# Reading a nanobody interface with TrmO

The target was TrmO, the tRNA (N6-threonylcarbamoyladenosine(37)-N6)-methyltransferase from Bacteroidota, possibly represented here by a single domain. The binder was a 120-residue nanobody.

Target sequence: MDLNINIIGYVRNTFNKLQYHQTDALMRTVSTIEIKEEYVNGLYKIENYRELNILWYFDRSKGYDLRTTTHSGDYRGVFACCSPHRPSSIGLTRVTLLECDGNILRVTGLDALNGTPVLDIKPSLYLDTPSAFIP

Starting nanobody: QVQLQESGGGLVQPGGSLRLSCAASGSTSSDDSMGWYRQTPGNQRELVATIYPRDVIDYADSLKGRFTISRENAENTVYLQMNSLKPEDTAIYYCKYSLWRDGSLRGIYWGQGTQVTVSS

Predicted structure:
């Protein structure tokens, strides 16, 4: 099966090191996501959703381990933690949308580094039902 | 509906200070944000500062340290303290109100604009 994954934009912020813990300061720090011009029409009605899931690429991660030791010392499988050394190098972060201005999203809670490629954005549905039913 | 009343603009000498205010009335919510943008002729509006819920604040990088945004306890009035003003700060300053309800952006409201002129 052929996989076609596009970079739709980039993260802009002041983060130079991975942030594994959410703190009040991190949750108050504004990051921007600059959407490439060719995808801007995909932002239509994005402001209907205060919470978004950002899929991003660990472009600075190389290789992976299927089991790893977390920061707290707990040993577990890579899919049971947020290790950057994972098979497809995909990060997933739930963010709060503050503003959408043209091709710029302003968000809080994004723990990705400055310059990180963004692959996709979806509403963060806080529902028991399938995500295909968005009101 | 939200109505905005801006005040505090005017003429000031370089190095001086001004305080802008913007009072919002109508169907407001604690999930709303308020901020200031500015515009010079022939250019797009640019962010000056925005205050979001829970006092999350974003400033234009070039203005951080000289300009301070704050909100009154009622959270329907936002202030912009502008210090050490320079001729390049001359612009029309617009208050922006973003209305959020039930997790969705429901409206964006702009003030009429207030002129700030920095010249000797």
């Amino acid at each position: 099966m052929d996989l076609n994954i596009n970079i739709i934009g980039y993260v802009r912020n002041t983060f130079n090191k991975l942030q594994y813990h959410q703190t009040d300061a991190l949750m108050r720090t504004v990051s921007t996501i600059e959407i490439k011009e060719e995808y801007v029409n995909g932002l239509y009605k994005i402001e209907n959703y205060r919470e978004l899931n950002i899929l991003w690429y660990f472009d600075r991660s190389k290789g992976y381990d299927l089991r790893t030791t977390t920061h707290s010392g707990d040993y577990r499988g890579v899919f049971a933690c947020c290790s950057p050394h994972r098979p497809s190098s995909i990060g997933l972060t739930r963010v709060t949308l503050l503003e959408c201005d043209g091709n710029i999203l302003r968000v809080t809670g994004l723990d990705a580094l400055n310059g990180t490629p963004v692959l996709d954005i979806k509403p963060s549905l806080y529902l028991d039902t399938p995500s295909a039913f968005i009101p | 509906q939200v109505q905005l009343q801006e005040s505090g603009g005017g003429l000031v000498q370089p190095g001086g200070s001004l305080r802008l205010s913007c009072a919002a009335s109508g169907s407001t919510s604690s999930d709303d944000s308020m901020g200031w943008y500015r515009q010079t002729p022939g250019n797009q509006r640019e962010l000056v500062a925005t205050i979001y819920p829970r006092d999350v604040i974003d400033y234009a990088d070039s203005l951080k340290g000289r300009f301070t945004i704050s909100r009154e306890n009622a959270e329907n009035t936002v202030y912009l303290q502008m210090n050490s003003l320079k001729p390049e700060d001359t612009a029309i300053y617009y208050c922006k109100y973003s209305l959020w309800r039930d997790g969705s952006l429901r409206g964006i409201y702009w003030g009429q604009g207030t002129q700030v002129t920095v010249s000797s």

The site on the target spanned helix residues M27, R28, E47 and N48, loop residues V30, Y49 and R50, and strand residues T96 to E99, D101, R106 and T108. It thus mixed charged side chains with small hydrophobic patches. Numbering runs sequentially along each chain, without an antibody scheme.

Each design was made from the best one so far, the incumbent, and compared with it. All structures and outcomes were computational predictions, untested by experiment.

## 1. Y52K and R54Q

When introduced into this binder, Y52K and R54Q were predicted to impair binding severely. In CDR2, Y52 had rested against target L98 and hydrogen-bonded to target E99, while R54 had made a backbone hydrogen bond with target R28. The new design had no reliable pose. Losing the aromatic ring was a plausible cause, but the replacements were not separated.

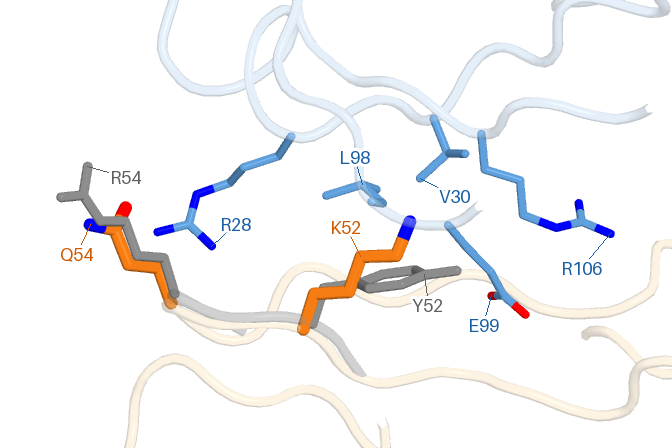
Y52K and R54Q are overlaid on the earlier pose near target R28, L98 and E99, with old side chains gray, new ones orange and target residues blue. Dashes in these pictures mark polar contacts in a single prediction; some don't hold up in repeat predictions, and the text doesn't count them.

## 2. S104L

S104L appeared to weaken predicted binding greatly. The CDR3 serine had nestled against target N48 and hydrogen-bonded to its backbone; with leucine, no convincing complex emerged. Leucine is bulkier and lacks a hydroxyl, so this spot probably suited a small, polar side chain.

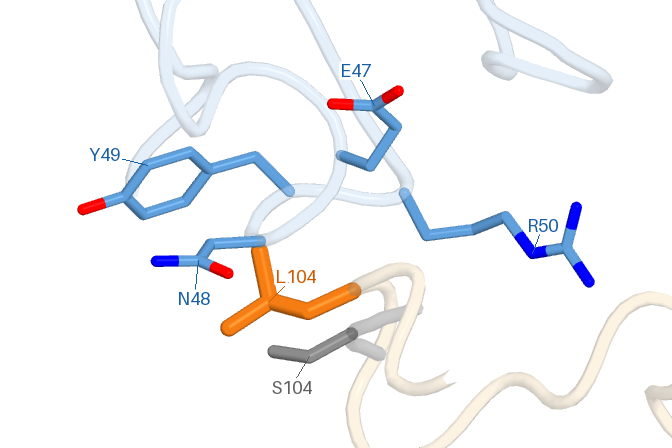
S104L is overlaid on the earlier pose beside target E47, N48, Y49 and R50.

## 3. W100Y and G103W

With W100Y and G103W, the binder was expected to bind far less avidly. In CDR3, W100 had lain against target R50 and L97, and G103 had formed a backbone-to-backbone hydrogen bond with R50. Afterward, the binder could not be placed confidently. Either shrinking the ring or crowding that close backbone approach could have been responsible.

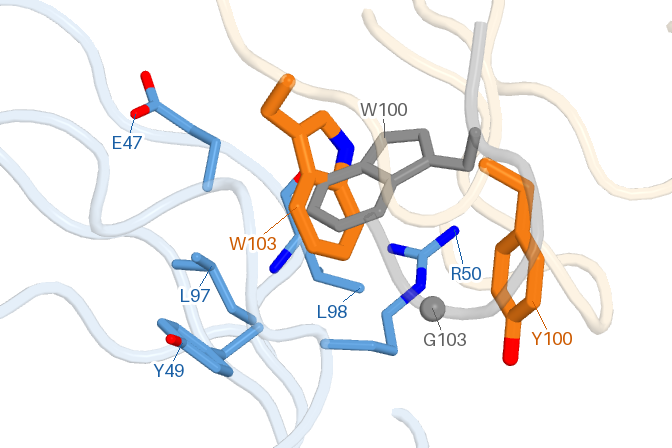
W100Y and G103W are superimposed on the earlier pose near target R50 and L97.

## 4. D102G

Introducing D102G had essentially no effect on predicted binding. Neither aspartate nor glycine at this CDR3 position made a lasting target contact, suggesting that the charge contributed little. The starting design remained the incumbent.

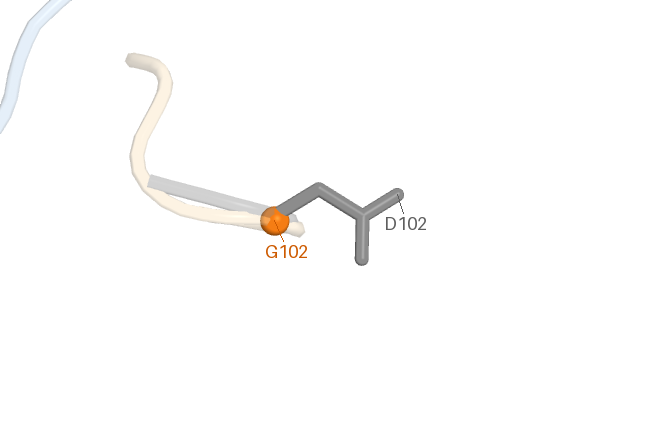
D102G is shown with no target residue close enough to draw.

## 5. L105Y

L105Y appeared to impair modelled binding sharply. L105 in CDR3 had leaned on target E47, with a hydrogen bond joining their backbones. Tyrosine left the pose uncertain. It offers the same backbone groups, so its larger, more rigid side chain may have prevented that close fit.

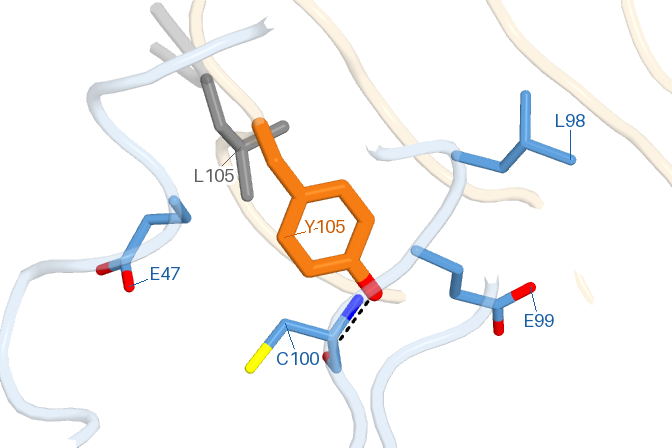
L105Y is shown near target E47, L98, E99 and C100.

## 6. Y52F

With Y52F, the binder was predicted to hold the target far less tightly. Phenylalanine kept the ring that had met target L98 but lacked the hydroxyl for bonding to target E99, and no dependable pose remained. The inference was that a bare phenyl ring offered too little at this partly polar surface.

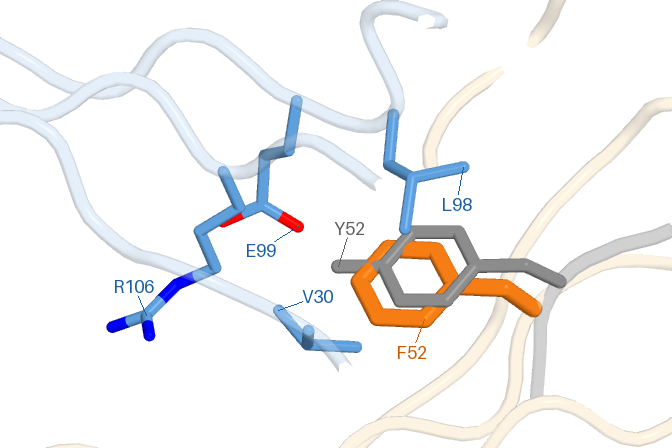
Y52F is shown beside target V30, L98, E99 and R106.

## 7. D58T

Once introduced, D58T improved predicted binding, and this design became the incumbent. D58 in CDR2 had touched target V30 and formed a salt bridge with target R106. Threonine only grazed both, and binder V56 also lost its packing against target R28. These losses did not explain the gain, but they showed that a modelled salt bridge could be dispensable.

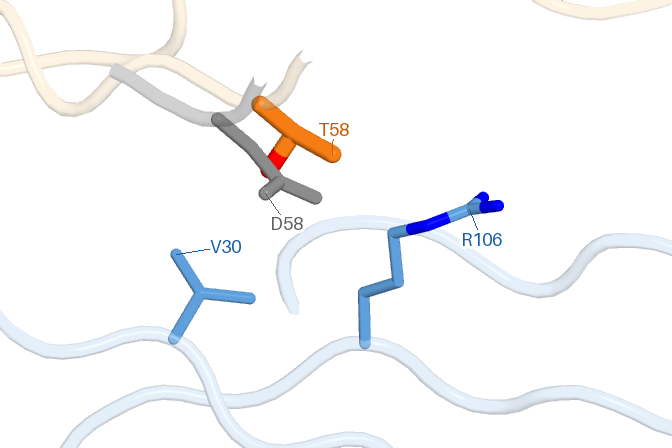
D58T is shown beside target V30 and R106.

## 8. P53I and V56I

P53I and V56I together appeared to improve computed binding, and both were carried forward. In CDR2, P53 had only brushed target R50, whereas I53 packed against it. V56 had skimmed target M27, R28, V30, L98 and T108, whereas I56 settled onto L98 and T108. Larger hydrophobic side chains probably filled space better, since even arginine offers a nonpolar stretch to lean on. Neither replacement could be credited alone.

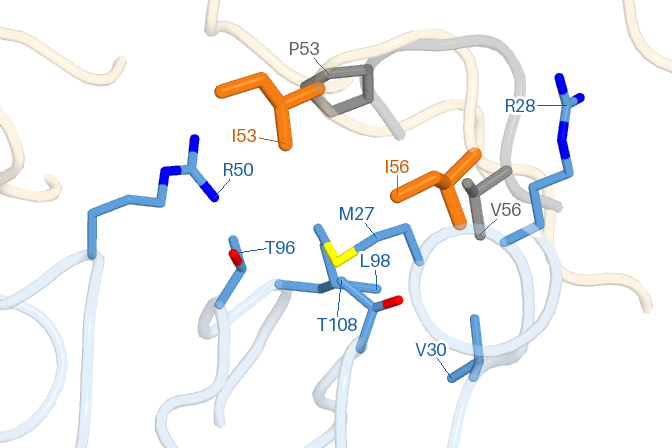
P53I and V56I are shown among target R28, V30, R50, L98 and T108.

## 9. I53S and I56V

With I53S and I56V, the binder was expected to bind much less avidly. S53 scarcely reached target R50, and V56 kept its contact with target T108 but lost target L98. This supported the value of hydrophobic bulk in CDR2, without showing which position mattered more.

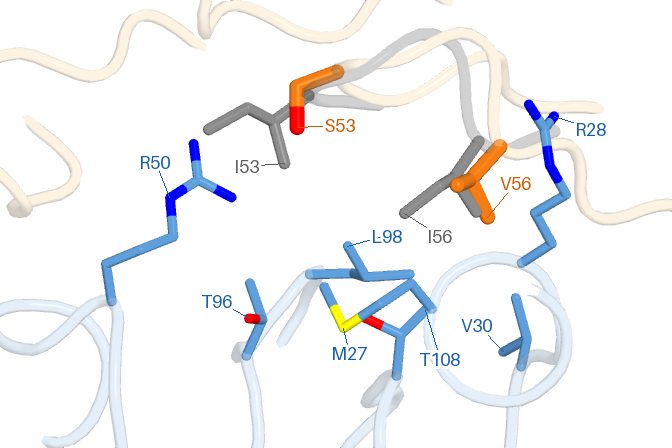
I53S and I56V are shown near target R50, L98 and T108.

## 10. I56R

When placed in the incumbent, I56R greatly impaired predicted binding. The binder adopted a different pose: instead of meeting target L98 and T108, residue 56 lay against target Y10 and P117 and formed a salt bridge with target D59. A long, charged side chain probably suited the original patch poorly, and new contacts elsewhere did not make a better design.

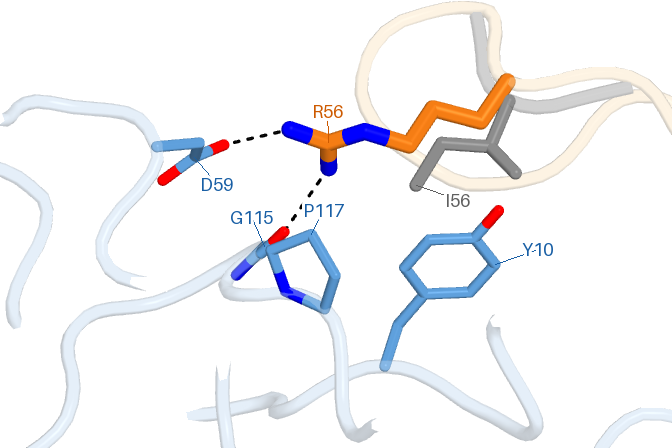
I56R is shown near target Y10, D59 and P117, with the old binder laid onto the new pose.

## 11. T58D

T58D appeared to leave predicted binding about the same. Threonine had only grazed target V30; the restored aspartate packed there and regained the salt bridge with target R106, while binder R54 gained a hydrogen bond to target T96. Threonine's earlier advantage therefore seemed to depend on the surrounding sequence. The incumbent kept T58.

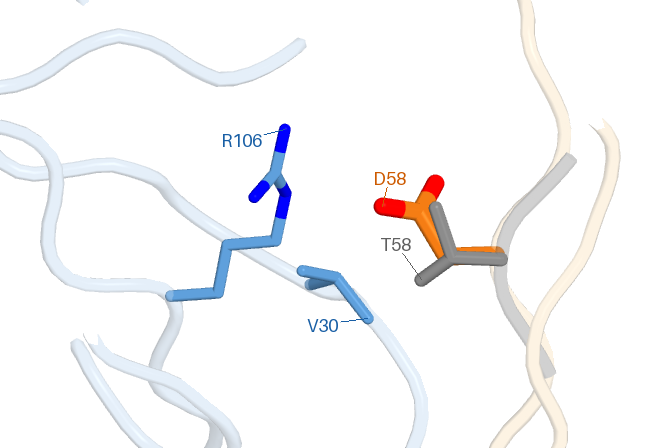
T58D is shown beside target V30 and R106.

## 12. D102G

With D102G, now in the altered CDR2 background, the binder was expected to bind much as before. Again, neither residue held a steady target contact. Binder R54 gained a hydrogen bond to target T108 without evident benefit, and D102 stayed.

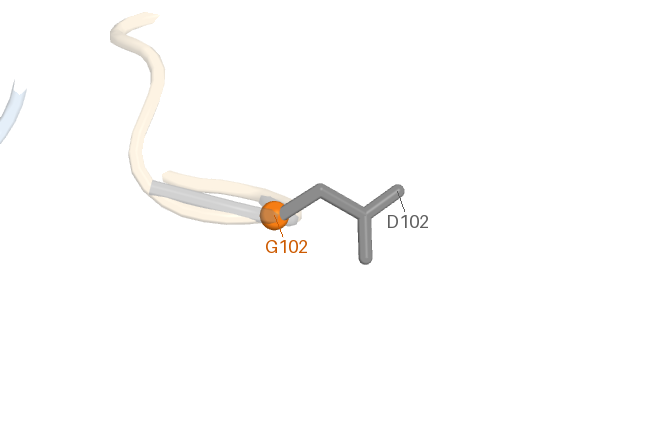
D102G is shown without target residues, none being near enough.

## 13. M34I

When introduced into this binder, M34I improved predicted binding and gave a new incumbent. Neither methionine nor isoleucine at this CDR1 position touched the target consistently, although binder T58 now packed against target V30. This position usually faces the nanobody core, so the branched side chain may have adjusted the support beneath the loops. Direct contacts could not account for the result.

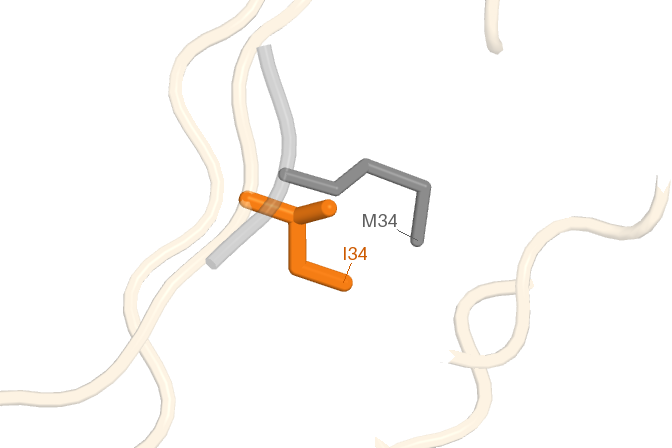
M34I is shown with no target residue within drawing range.

## 14. Y52W

Y52W appeared to make little difference to modelled binding. Tyrosine had packed against target L98 and E99 and hydrogen-bonded to E99. Tryptophan kept the packing and reached target R106, but lacked the hydrogen bond, and binder T58 lost its packing with target V30. The broader ring may have compensated in a way phenylalanine could not, though the two were tried in different backgrounds. Y52 was retained.

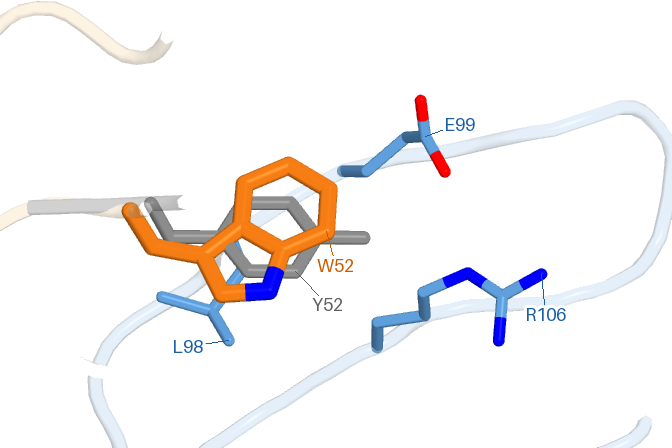
Y52W is shown against target L98, E99 and R106.

## 15. I57L

With I57L, the binder was predicted to bind about as well as before. Both isomers made only glancing contact with target V30, so branching at this CDR2 position probably mattered little. The incumbent was unchanged.

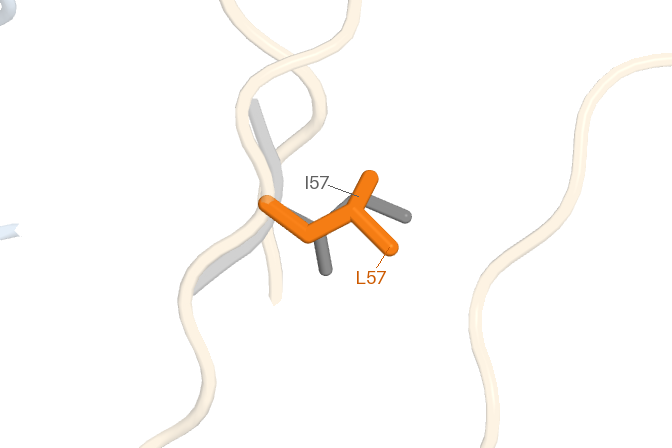
I57L is shown with no target residue near enough to include.

## 16. D31F and G103F

Introduced together, D31F and G103F severely impaired predicted binding. D31 in CDR1 and G103 in CDR3 had both made backbone hydrogen bonds with target R50, and the new design lacked a trustworthy pose. As in design 3, a ring replacing glycine may have crowded the backbone, but G103 was never replaced alone.

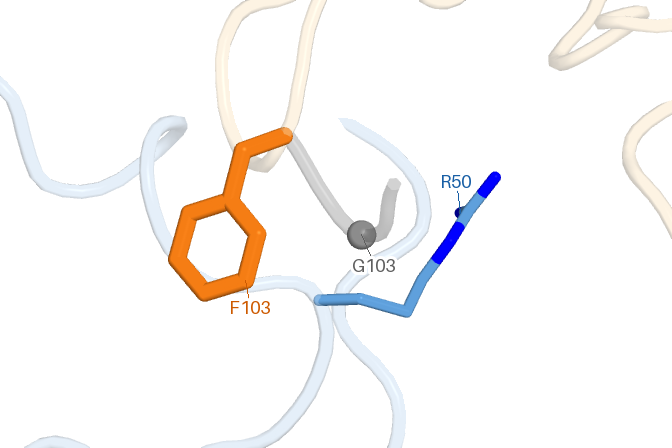
G103F is overlaid on the earlier pose beside target R50.

## 17. I53L

I53L appeared to have no appreciable effect on computed binding. Leucine lay against target L98, whereas isoleucine had met target R50. Binder W100 gained contact with target E47, while binder R54 and D55 lost their backbone hydrogen bonds to target R28. The gains and losses may have balanced, and I53 stayed.

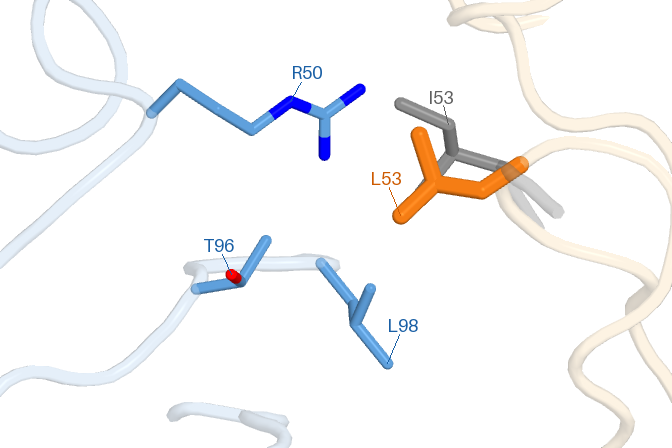
I53L is shown near target R50, T96 and L98.

## 18. I56L

With I56L, the binder was expected to bind with roughly unchanged strength. Leucine covered target R28, L98 and T108, as isoleucine did in the incumbent. Binder R54 and D55 lost their backbone hydrogen bonds to R28, and binder T58 its packing against target V30. Preserving the hydrophobic contact seemed to matter more than these details. The replacement was not adopted.

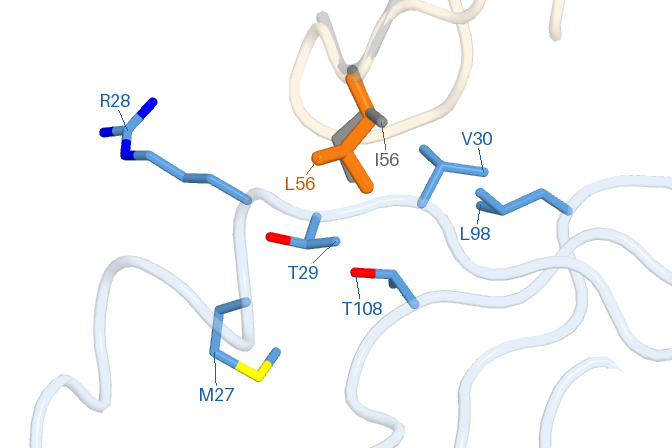
I56L is shown among target R28, V30, L98 and T108.

## The resulting design and its lessons

The best overall was design 13, carrying M34I, P53I, V56I and D58T. Its predicted binding was far better than that of the starting nanobody, although confidence in its interface was only moderate.

Final sequence: QVQLQESGGGLVQPGGSLRLSCAASGSTSSDDSIGWYRQTPGNQRELVATIYIRDIITYADSLKGRFTISRENAENTVYLQMNSLKPEDTAIYYCKYSLWRDGSLRGIYWGQGTQVTVSS

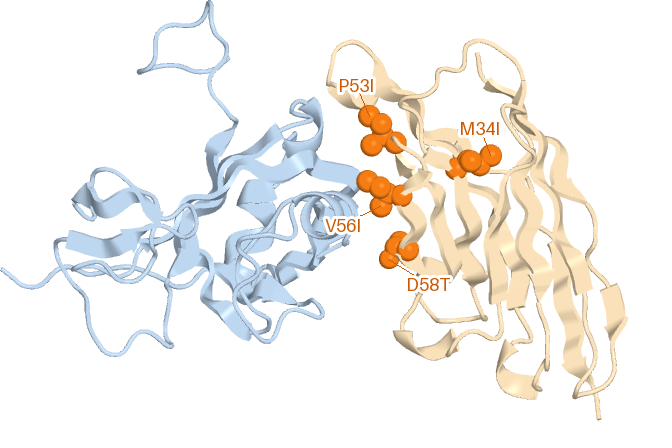
The final complex is shown with the target pale blue, the binder pale orange and side chains that differ from the start as orange spheres.

In this model, binder Y37 hydrogen-bonded to target E99 and D101, binder K96 formed a salt bridge with E99, and binder L47 rested on target R106. These positions were never varied, so their requirements remained unknown.

In CDR2, the predictions favored sizeable aliphatic side chains at 53 and 56, facing target R50, L98, T108 and R28; isoleucine and leucine served about equally. Binder position 52 suited tyrosine or tryptophan against target L98 and E99. Position 58 did not need a salt bridge, and isoleucine was preferred to methionine at 34, away from direct contact.

In CDR3, the predictions favored preserving W100, G103, S104 and L105 along target R50, N48 and E47: a broad ring, a glycine, a small polar residue and a leucine, with the evidence for the first two coming only from paired replacements. They argued against added bulk at binder positions 103 to 105, phenylalanine at 52, arginine at 56, and shrinking 53 and 56 together. Overall, they favored a close backbone fit from CDR3 beside well-filled hydrophobic contacts from CDR2.